# Side-chain swaps in a minibinder against ribosomal protein uL23

A lone tryptophan marks the binding site on uL23, a protein of the bacterial large ribosomal subunit. The site also offers leucine, proline, methionine and phenylalanine side chains, along with several lysines. The binder is a helical protein of 94 residues. All structures and binding outcomes here are computed predictions, and none comes from an assay.

Target sequence: MPVATFDPTIHILKPLMTERSTLLKEQFNQYVFAVLPTSTKTDVKRAVEELFKVKVSAVRTMNVKGKFRRFGKGGGFKSDWKKAIVTLKTGDKIELVDQVS

Starting binder: HEEEEIENYKENIEFLRELIRLLENGASFEEVKEYIKKKIKQAKSPEVQEFRQFILSLFKFYQKNPERREIAIRYLRRLIKFHEEQVEDAEEHQ

Backbone model:
Amino acid sequence: MPVATFDPTIHILKPLMTERSTLLKEQFNQYVFAVLPTSTKTDVKRAVEELFKVKVSAVRTMNVKGKFRRFGKGGGFKSDWKKAIVTLKTGDKIELVDQVS
Amino acid sequence: HEEEEIENYKENIEFLRELIRLLENGASFEEVKEYIKKKIKQAKSPEVQEFRQFILSLFKFYQKNPERREIAIRYLRRLIKFHEEQVEDAEEHQ
Repeated sequence: MPVATFDPTIHILKPLMTERSTLLKEQFNQYVFAVLPTSTKTDVKRAVEELFKVKVSAVRTMNVKGKFRRFGKGGGFKSDWKKAIVTLKTGDKIELVDQVS
Repeated sequence: HEEEEIENYKENIEFLRELIRLLENGASFEEVKEYIKKKIKQAKSPEVQEFRQFILSLFKFYQKNPERREIAIRYLRRLIKFHEEQVEDAEEHQ
């Protein structure tokens, strides 16, 4: 039995694109996720491909700083996270964003 | 729409906590998936519905890898922490 050291679910925190960009998803084939700040573009690509059974043609990432909390300084900074913009190969779609037009 | 976003995060937190309870009480991944499908139908906002559909995809993946129960619980806790931090940030500005 192969031991998978890569777990795609660890990297993806939640989808970020919903109703406002639904009309353009078919034309741009782009999906946005919140991901761990330590996730690389390769990690995100692999995670999306494994989780949704699609092919990814491009990934762009942007760091999003966690907000500072003044009274919470004893616990340190809030967690940063990363926004990932995932472009799928032509013809592929992610099931969870399958909206009724 | 900060208020609606806060409510969505809070609904997601409660949903995730219930999934953890089901798993800790010995529910199979199949049983958890059926619960998720029911909750998708009950979602009152598109954002909550989309999140629950994402989680359903997660559990379809876990069903093929059933030895990952502890990993699934740990991941759900991480999602809760992320959501809680977003709520705390939003409530601080109120």

Each step alters the working design, the best binder so far, and is judged against it. Swapped residues always belong to the binder.

## Step 1: Phe54 to tyrosine, Tyr62 to phenylalanine, Arg78 to tryptophan

With tyrosine in place of Phe54, phenylalanine in place of Tyr62 and tryptophan in place of Arg78, the modelled complex seems far more loosely bound. Originally, Phe54 on helix 3 rests against target Ile12, Leu13, Lys14, Pro15, Leu51 and Phe52. Tyr62 hydrogen-bonds to target Thr9, and Arg78 leans on target Leu36.

The variant cannot be placed reliably on the target. Burying a hydroxyl at position 54 may be costly, but any of the swaps could be responsible. All are dropped.

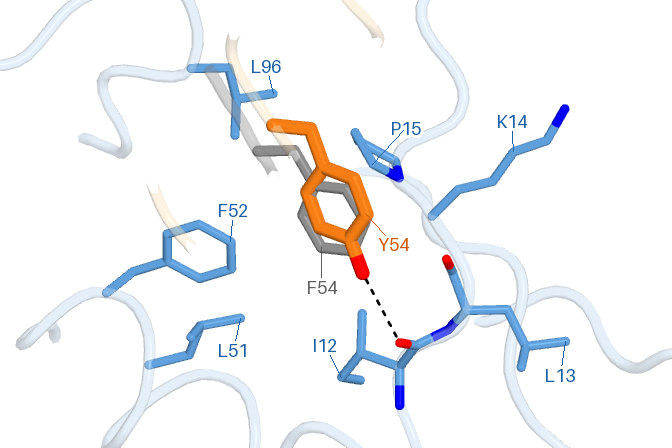
Tyrosine (orange) in place of Phe54 (gray), with target residues (blue) including Ile12, Pro15, Leu51 and Phe52. Throughout, dashed lines are the polar contacts of just the one model drawn; the text goes by what most predictions agree on, which may be fewer bonds.

## Step 2: Glu50 to methionine

With methionine in place of Glu50, predicted affinity for the target goes up. The helix 3 glutamate forms a salt bridge with target Lys25, but otherwise lies among nonpolar target residues Pro15, Met17 and Leu96. Methionine gives up the bridge, keeps those neighbours and reaches target Val97. A flexible, uncharged chain probably suits this greasy patch better than a carboxylate. Although binder Phe61 loses touch with target Leu51, Met50 enters the working design.

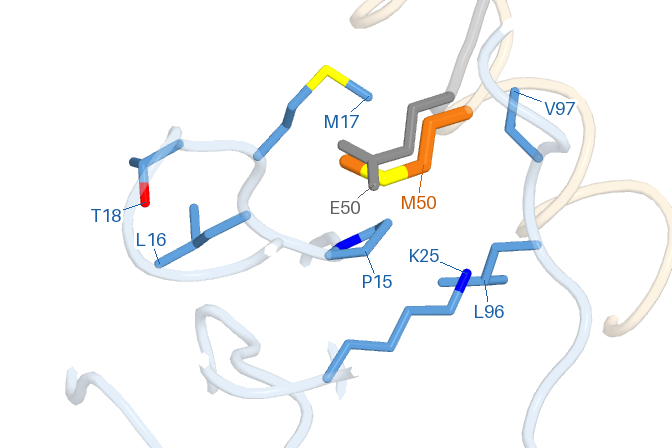
Methionine in place of Glu50, near target Pro15, Met17, Lys25, Leu96 and Val97.

## Step 3: Lys64 to glutamate

If the binder carries glutamate in place of Lys64, it is expected to bind about as strongly. The swap removes a positive charge on helix 3 near target Lys53, but the glutamate finds no lasting partner. The original repulsion may be weak because water screens it. Lys64 stays.

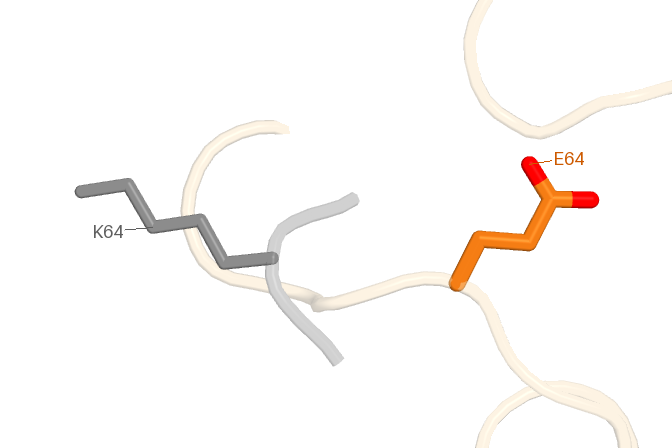
Glutamate in place of Lys64, with the earlier binder laid onto the new pose and no target residue near enough to draw.

## Step 4: Pro46 to leucine

With leucine in place of Pro46, the computed complex seems about as tightly bound. Both residues touch target Met17 from helix 3, and leucine also reaches target Val97. Elsewhere, binder Tyr75 stops resting on target Thr9, which may offset the gain. The swap is not kept.

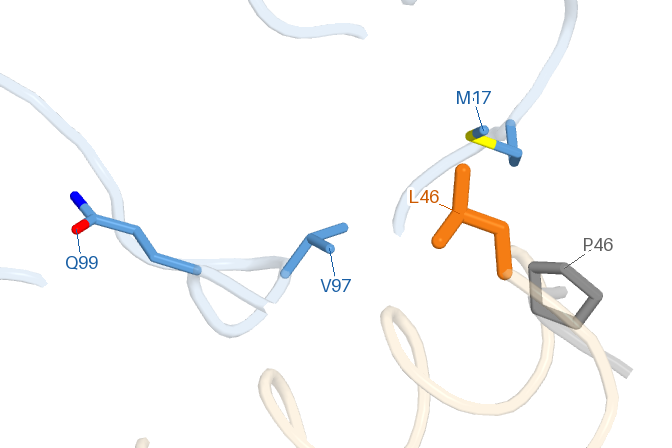
Leucine in place of Pro46, beside target Met17, Val97 and Gln99.

## Step 5: Glu92 to alanine

With alanine in place of Glu92, predicted affinity holds steady. The glutamate, late in helix 4, only grazes target Lys67, while alanine sits against target Arg69. The negative charge apparently adds little despite these basic neighbours. The working design is unchanged.

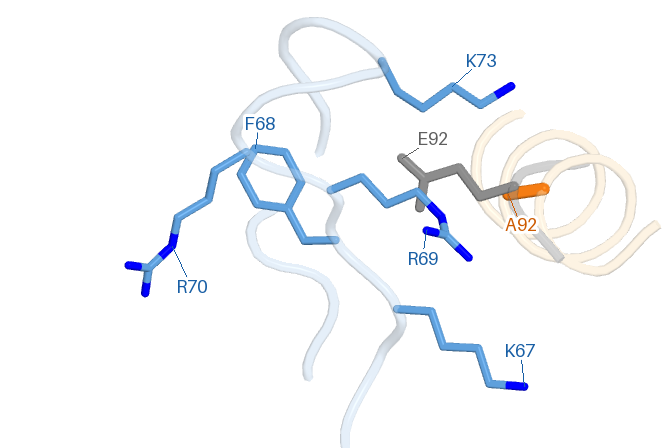
Alanine in place of Glu92, near target Lys67, Phe68 and Arg69.

## Step 6: Phe54 to leucine

Given leucine in place of Phe54, the binder is predicted to bind less strongly. Leucine still meets target Ile12, Lys14, Pro15 and Phe52, but no longer reaches target Leu51. New contacts elsewhere, including binder His83 with target Lys14, do not make up the difference. The position seems to need the ring's size or shape as well as its hydrophobicity, and Phe54 stays.

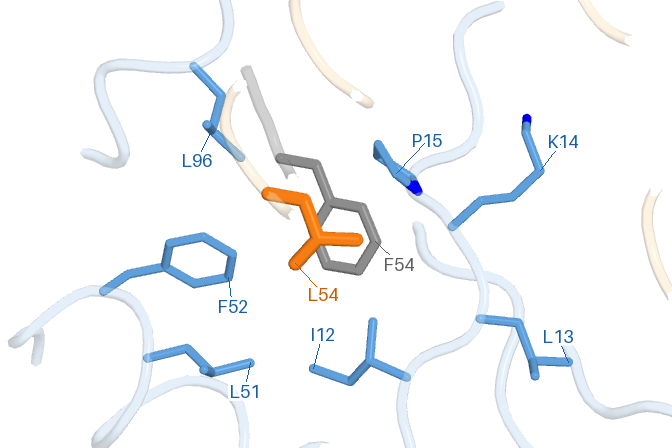
Leucine in place of Phe54, among target Ile12, Lys14, Pro15, Leu51 and Phe52.

## Step 7: Ile71 to phenylalanine, Leu79 to methionine, Phe82 to leucine

With phenylalanine in place of Ile71, methionine in place of Leu79 and leucine in place of Phe82, the modelled complex seems much more loosely bound. These helix 4 residues originally meet the target in turn: Ile71 touches its Asp7, Leu79 its Leu13, and Phe82 its Leu13, Lys14 and Trp81, the lone tryptophan. No dependable binding arrangement emerges for the variant, and this step alone cannot separate the swaps. All are discarded.

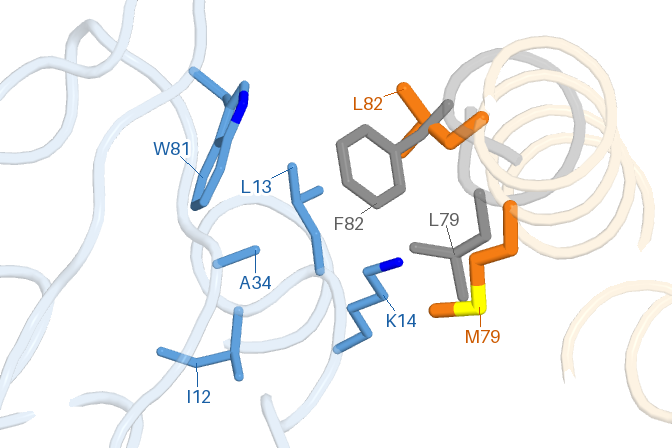
Leucine in place of Phe82 and methionine in place of Leu79, near target Leu13, Lys14, Ala34 and Trp81.

## Step 8: Phe82 to leucine

With only leucine in place of Phe82, computed affinity goes down sharply. Where the ring lies against target Leu13, Lys14 and Trp81, leucine merely brushes Leu13. The binder shifts on the target, and its Tyr9 comes away from target Lys14. The ring therefore appears to anchor helix 4, and its loss would suffice to account for step 7. Phe82 is retained.

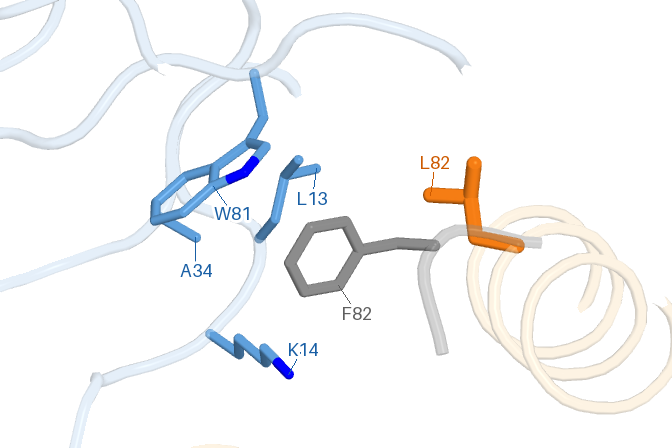
Leucine in place of Phe82, with target Leu13, Lys14, Ala34 and Trp81.

## Step 9: Phe54 to aspartate

If the binder has aspartate in place of Phe54, it is expected to bind far less strongly. The ring that covers target Ile12, Pro15, Leu51 and Phe52 is gone, and the variant has no well-defined position on the target. A short, charged side chain probably leaves a gap and pays heavily for shedding water, even with target Lys14 nearby. The swap is rejected.

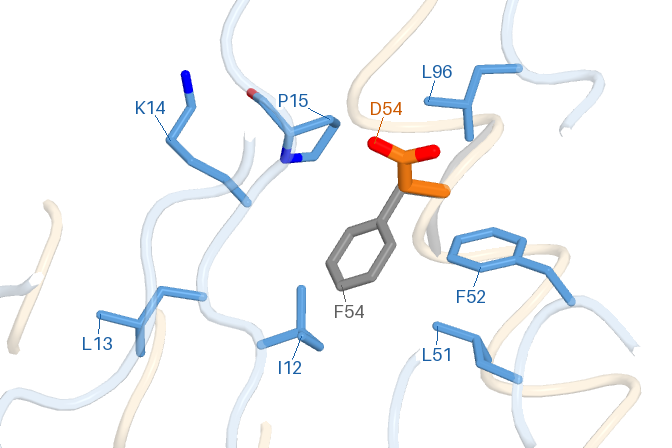
Aspartate in place of Phe54, overlaid on the earlier pose with target Ile12, Pro15, Leu51 and Phe52.

## Step 10: Asp89 to threonine

With threonine in place of Asp89, the predicted complex seems about as tightly bound. Either side chain rests against target Lys67 from helix 4, suggesting that this contact does not depend on a negative charge. Asp89 remains.

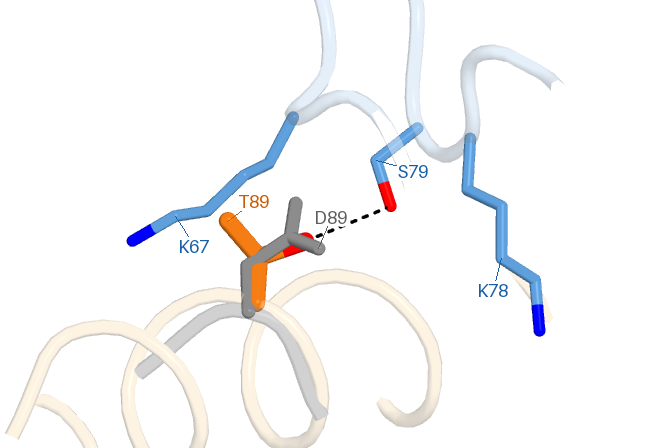
Threonine in place of Asp89, near target Lys67, Lys78 and Ser79.

## Step 11: Glu92 to leucine

With leucine in place of Glu92, modelled affinity holds steady. The glancing contact with target Lys67 disappears, and leucine finds nothing stable to replace it. Together with step 5, this suggests that the position is peripheral. Glu92 stays.

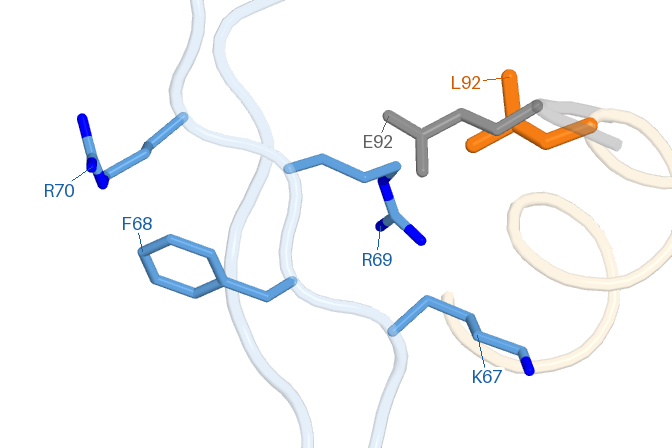
Leucine in place of Glu92, near target Lys67, Phe68, Arg69 and Arg70.

## Step 12: Glu67 to tyrosine

Given tyrosine in place of Glu67, the binder is predicted to bind more strongly. The glutamate, in the loop between helices 3 and 4, has no consistent contact with the target, whereas tyrosine settles against target Val3. Binder Arg68 loses its salt bridge to target Asp7, and binder Leu58 parts from target Thr9. The added nonpolar contact plausibly outweighs these losses. Tyr67 joins Met50 in the working design.

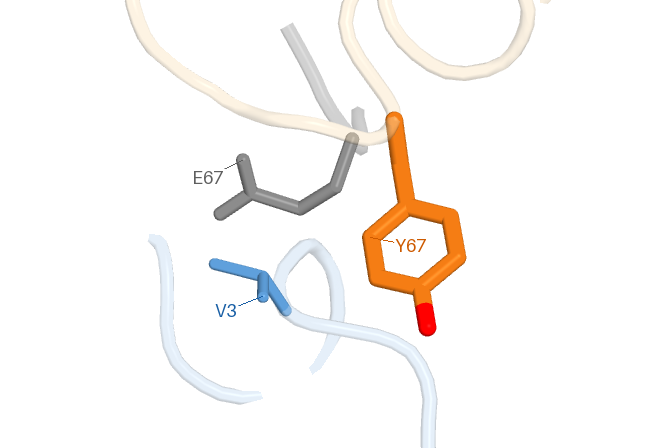
Tyrosine in place of Glu67, beside target Val3.

## Step 13: Phe54 to aspartate, with Tyr67 present

With aspartate in place of Phe54 in this newer design, the computed complex seems far more loosely bound. Phenylalanine here contacts the target stretch from Ile12 to Pro15, plus target Leu51. The aspartate variant again lacks a reliable pose, so the loop tyrosine evidently cannot compensate. Phe54 is kept.

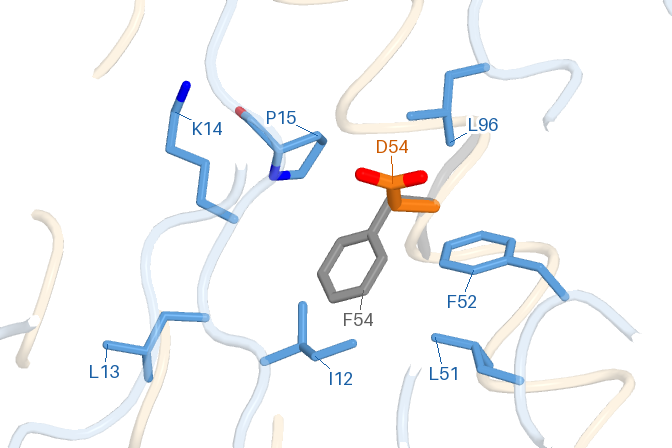
Aspartate in place of Phe54, overlaid on the earlier pose with target Ile12, Leu13, Lys14, Pro15 and Leu51.

## Step 14: Phe61 to tyrosine, Ile71 to arginine, Tyr75 to valine

With tyrosine in place of Phe61, arginine in place of Ile71 and valine in place of Tyr75, predicted affinity goes up. On helix 3, Tyr61 preserves the ring's contacts with target Thr9 and Leu51, adds target Pro8 and hydrogen-bonds to the target's Glu50. On helix 4, Arg71 skims target Asp7, where isoleucine has no lasting contact.

Val75 gives up tyrosine's hydrogen bonds to the backbone of target Thr9 and Ile12, and only grazes target Thr9 and Ile10. Meanwhile, binder Leu58 and Tyr62 gain contact with target Thr9, and Tyr62 loses its hydrogen bond to target Asp7. The new bond from Tyr61 may contribute, but no swap is tested alone. All three are carried forward.

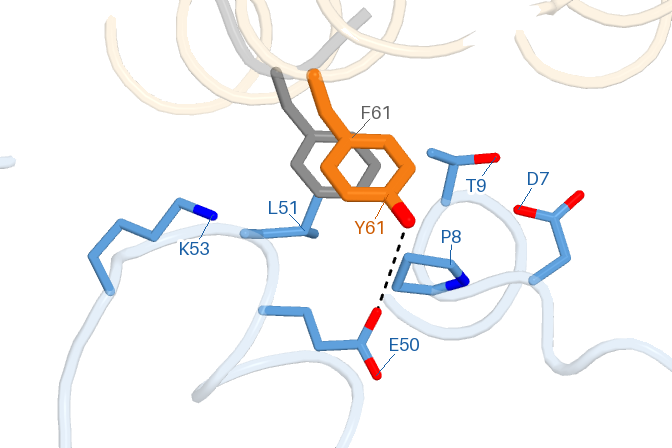
Tyrosine in place of Phe61, among target Pro8, Thr9, Glu50 and Leu51.

## Step 15: Lys39 to arginine

If the binder carries arginine in place of Lys39, it is expected to bind about as strongly. Neither side chain engages the target from this helix 2 position, and the charge is conserved. Lys39 stays.

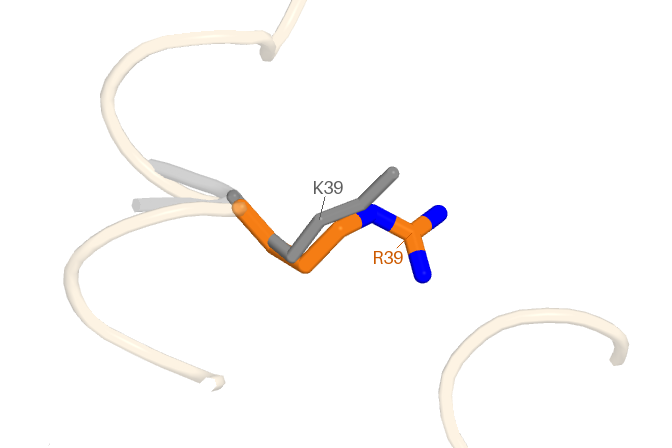
Arginine in place of Lys39, with no target residue close enough to show.

## Step 16: His1 to serine, Leu22 to methionine, Glu85 to glycine

With serine in place of His1, methionine in place of Leu22 and glycine in place of Glu85, the modelled complex seems about as tightly bound. Position 1 at the chain's start and position 22 in helix 1 make no stable target contact before or after. Glu85 on helix 4 touches target Lys78 and hydrogen-bonds to the backbone of target Ser79, while glycine does neither. Binder Arg78 also loses its bond to the backbone of target Ile10. The contacts do not explain why these losses are tolerated. The swaps are not adopted.

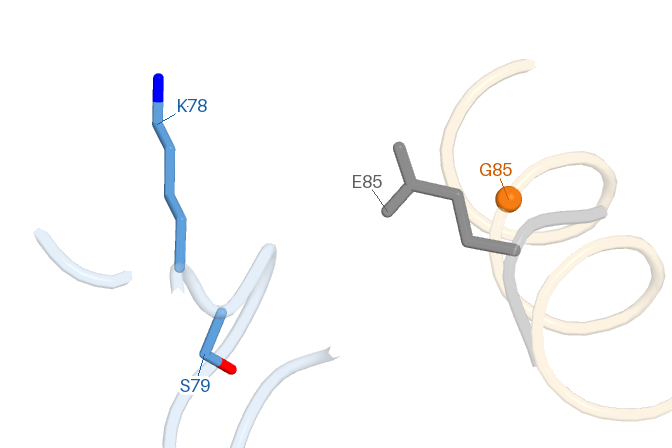
Glycine in place of Glu85, near target Lys78 and Ser79.

## The resulting design

The best design is that of step 14, which carries Met50, Tyr61, Tyr67, Arg71 and Val75. It is predicted to bind far more strongly than the starting binder, and its interface is modelled with confidence.

Final binder: HEEEEIENYKENIEFLRELIRLLENGASFEEVKEYIKKKIKQAKSPEVQMFRQFILSLFKYYQKNPYRRERAIRVLRRLIKFHEEQVEDAEEHQ

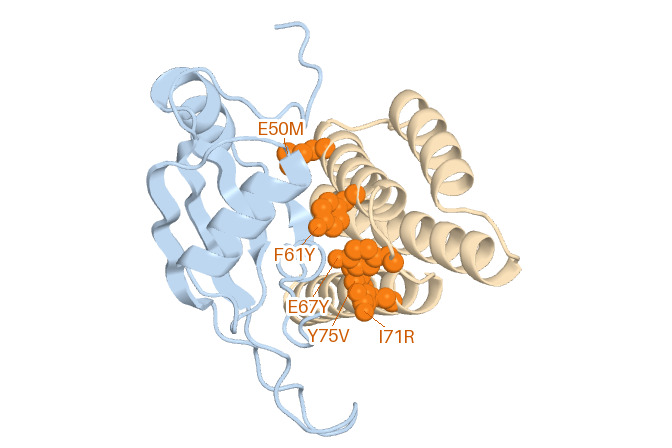
The whole final complex, with the target pale blue, the binder pale orange and side chains that differ from the start as orange spheres.

## What uL23 wants from a binder

The predictions favor phenylalanine anchors at binder positions 54 and 82. The first covers the target from Ile12 to Pro15, and the second meets target Leu13, Lys14, Ala34 and Trp81.

Around these anchors, they favor a flexible nonpolar side chain, methionine, at binder position 50, facing target Met17, Leu96 and Val97. They also favor tyrosine at binder position 67, which first touches target Val3 and in the final design hydrogen-bonds to target Asp7. Binder Tyr61, Arg71 and Val75 are supported only as a set.

Changing the charge at binder positions 64, 89 or 92 makes little predicted difference. What the predictions warn against is shrinking either anchor to leucine, especially Phe82, or putting aspartate at position 54.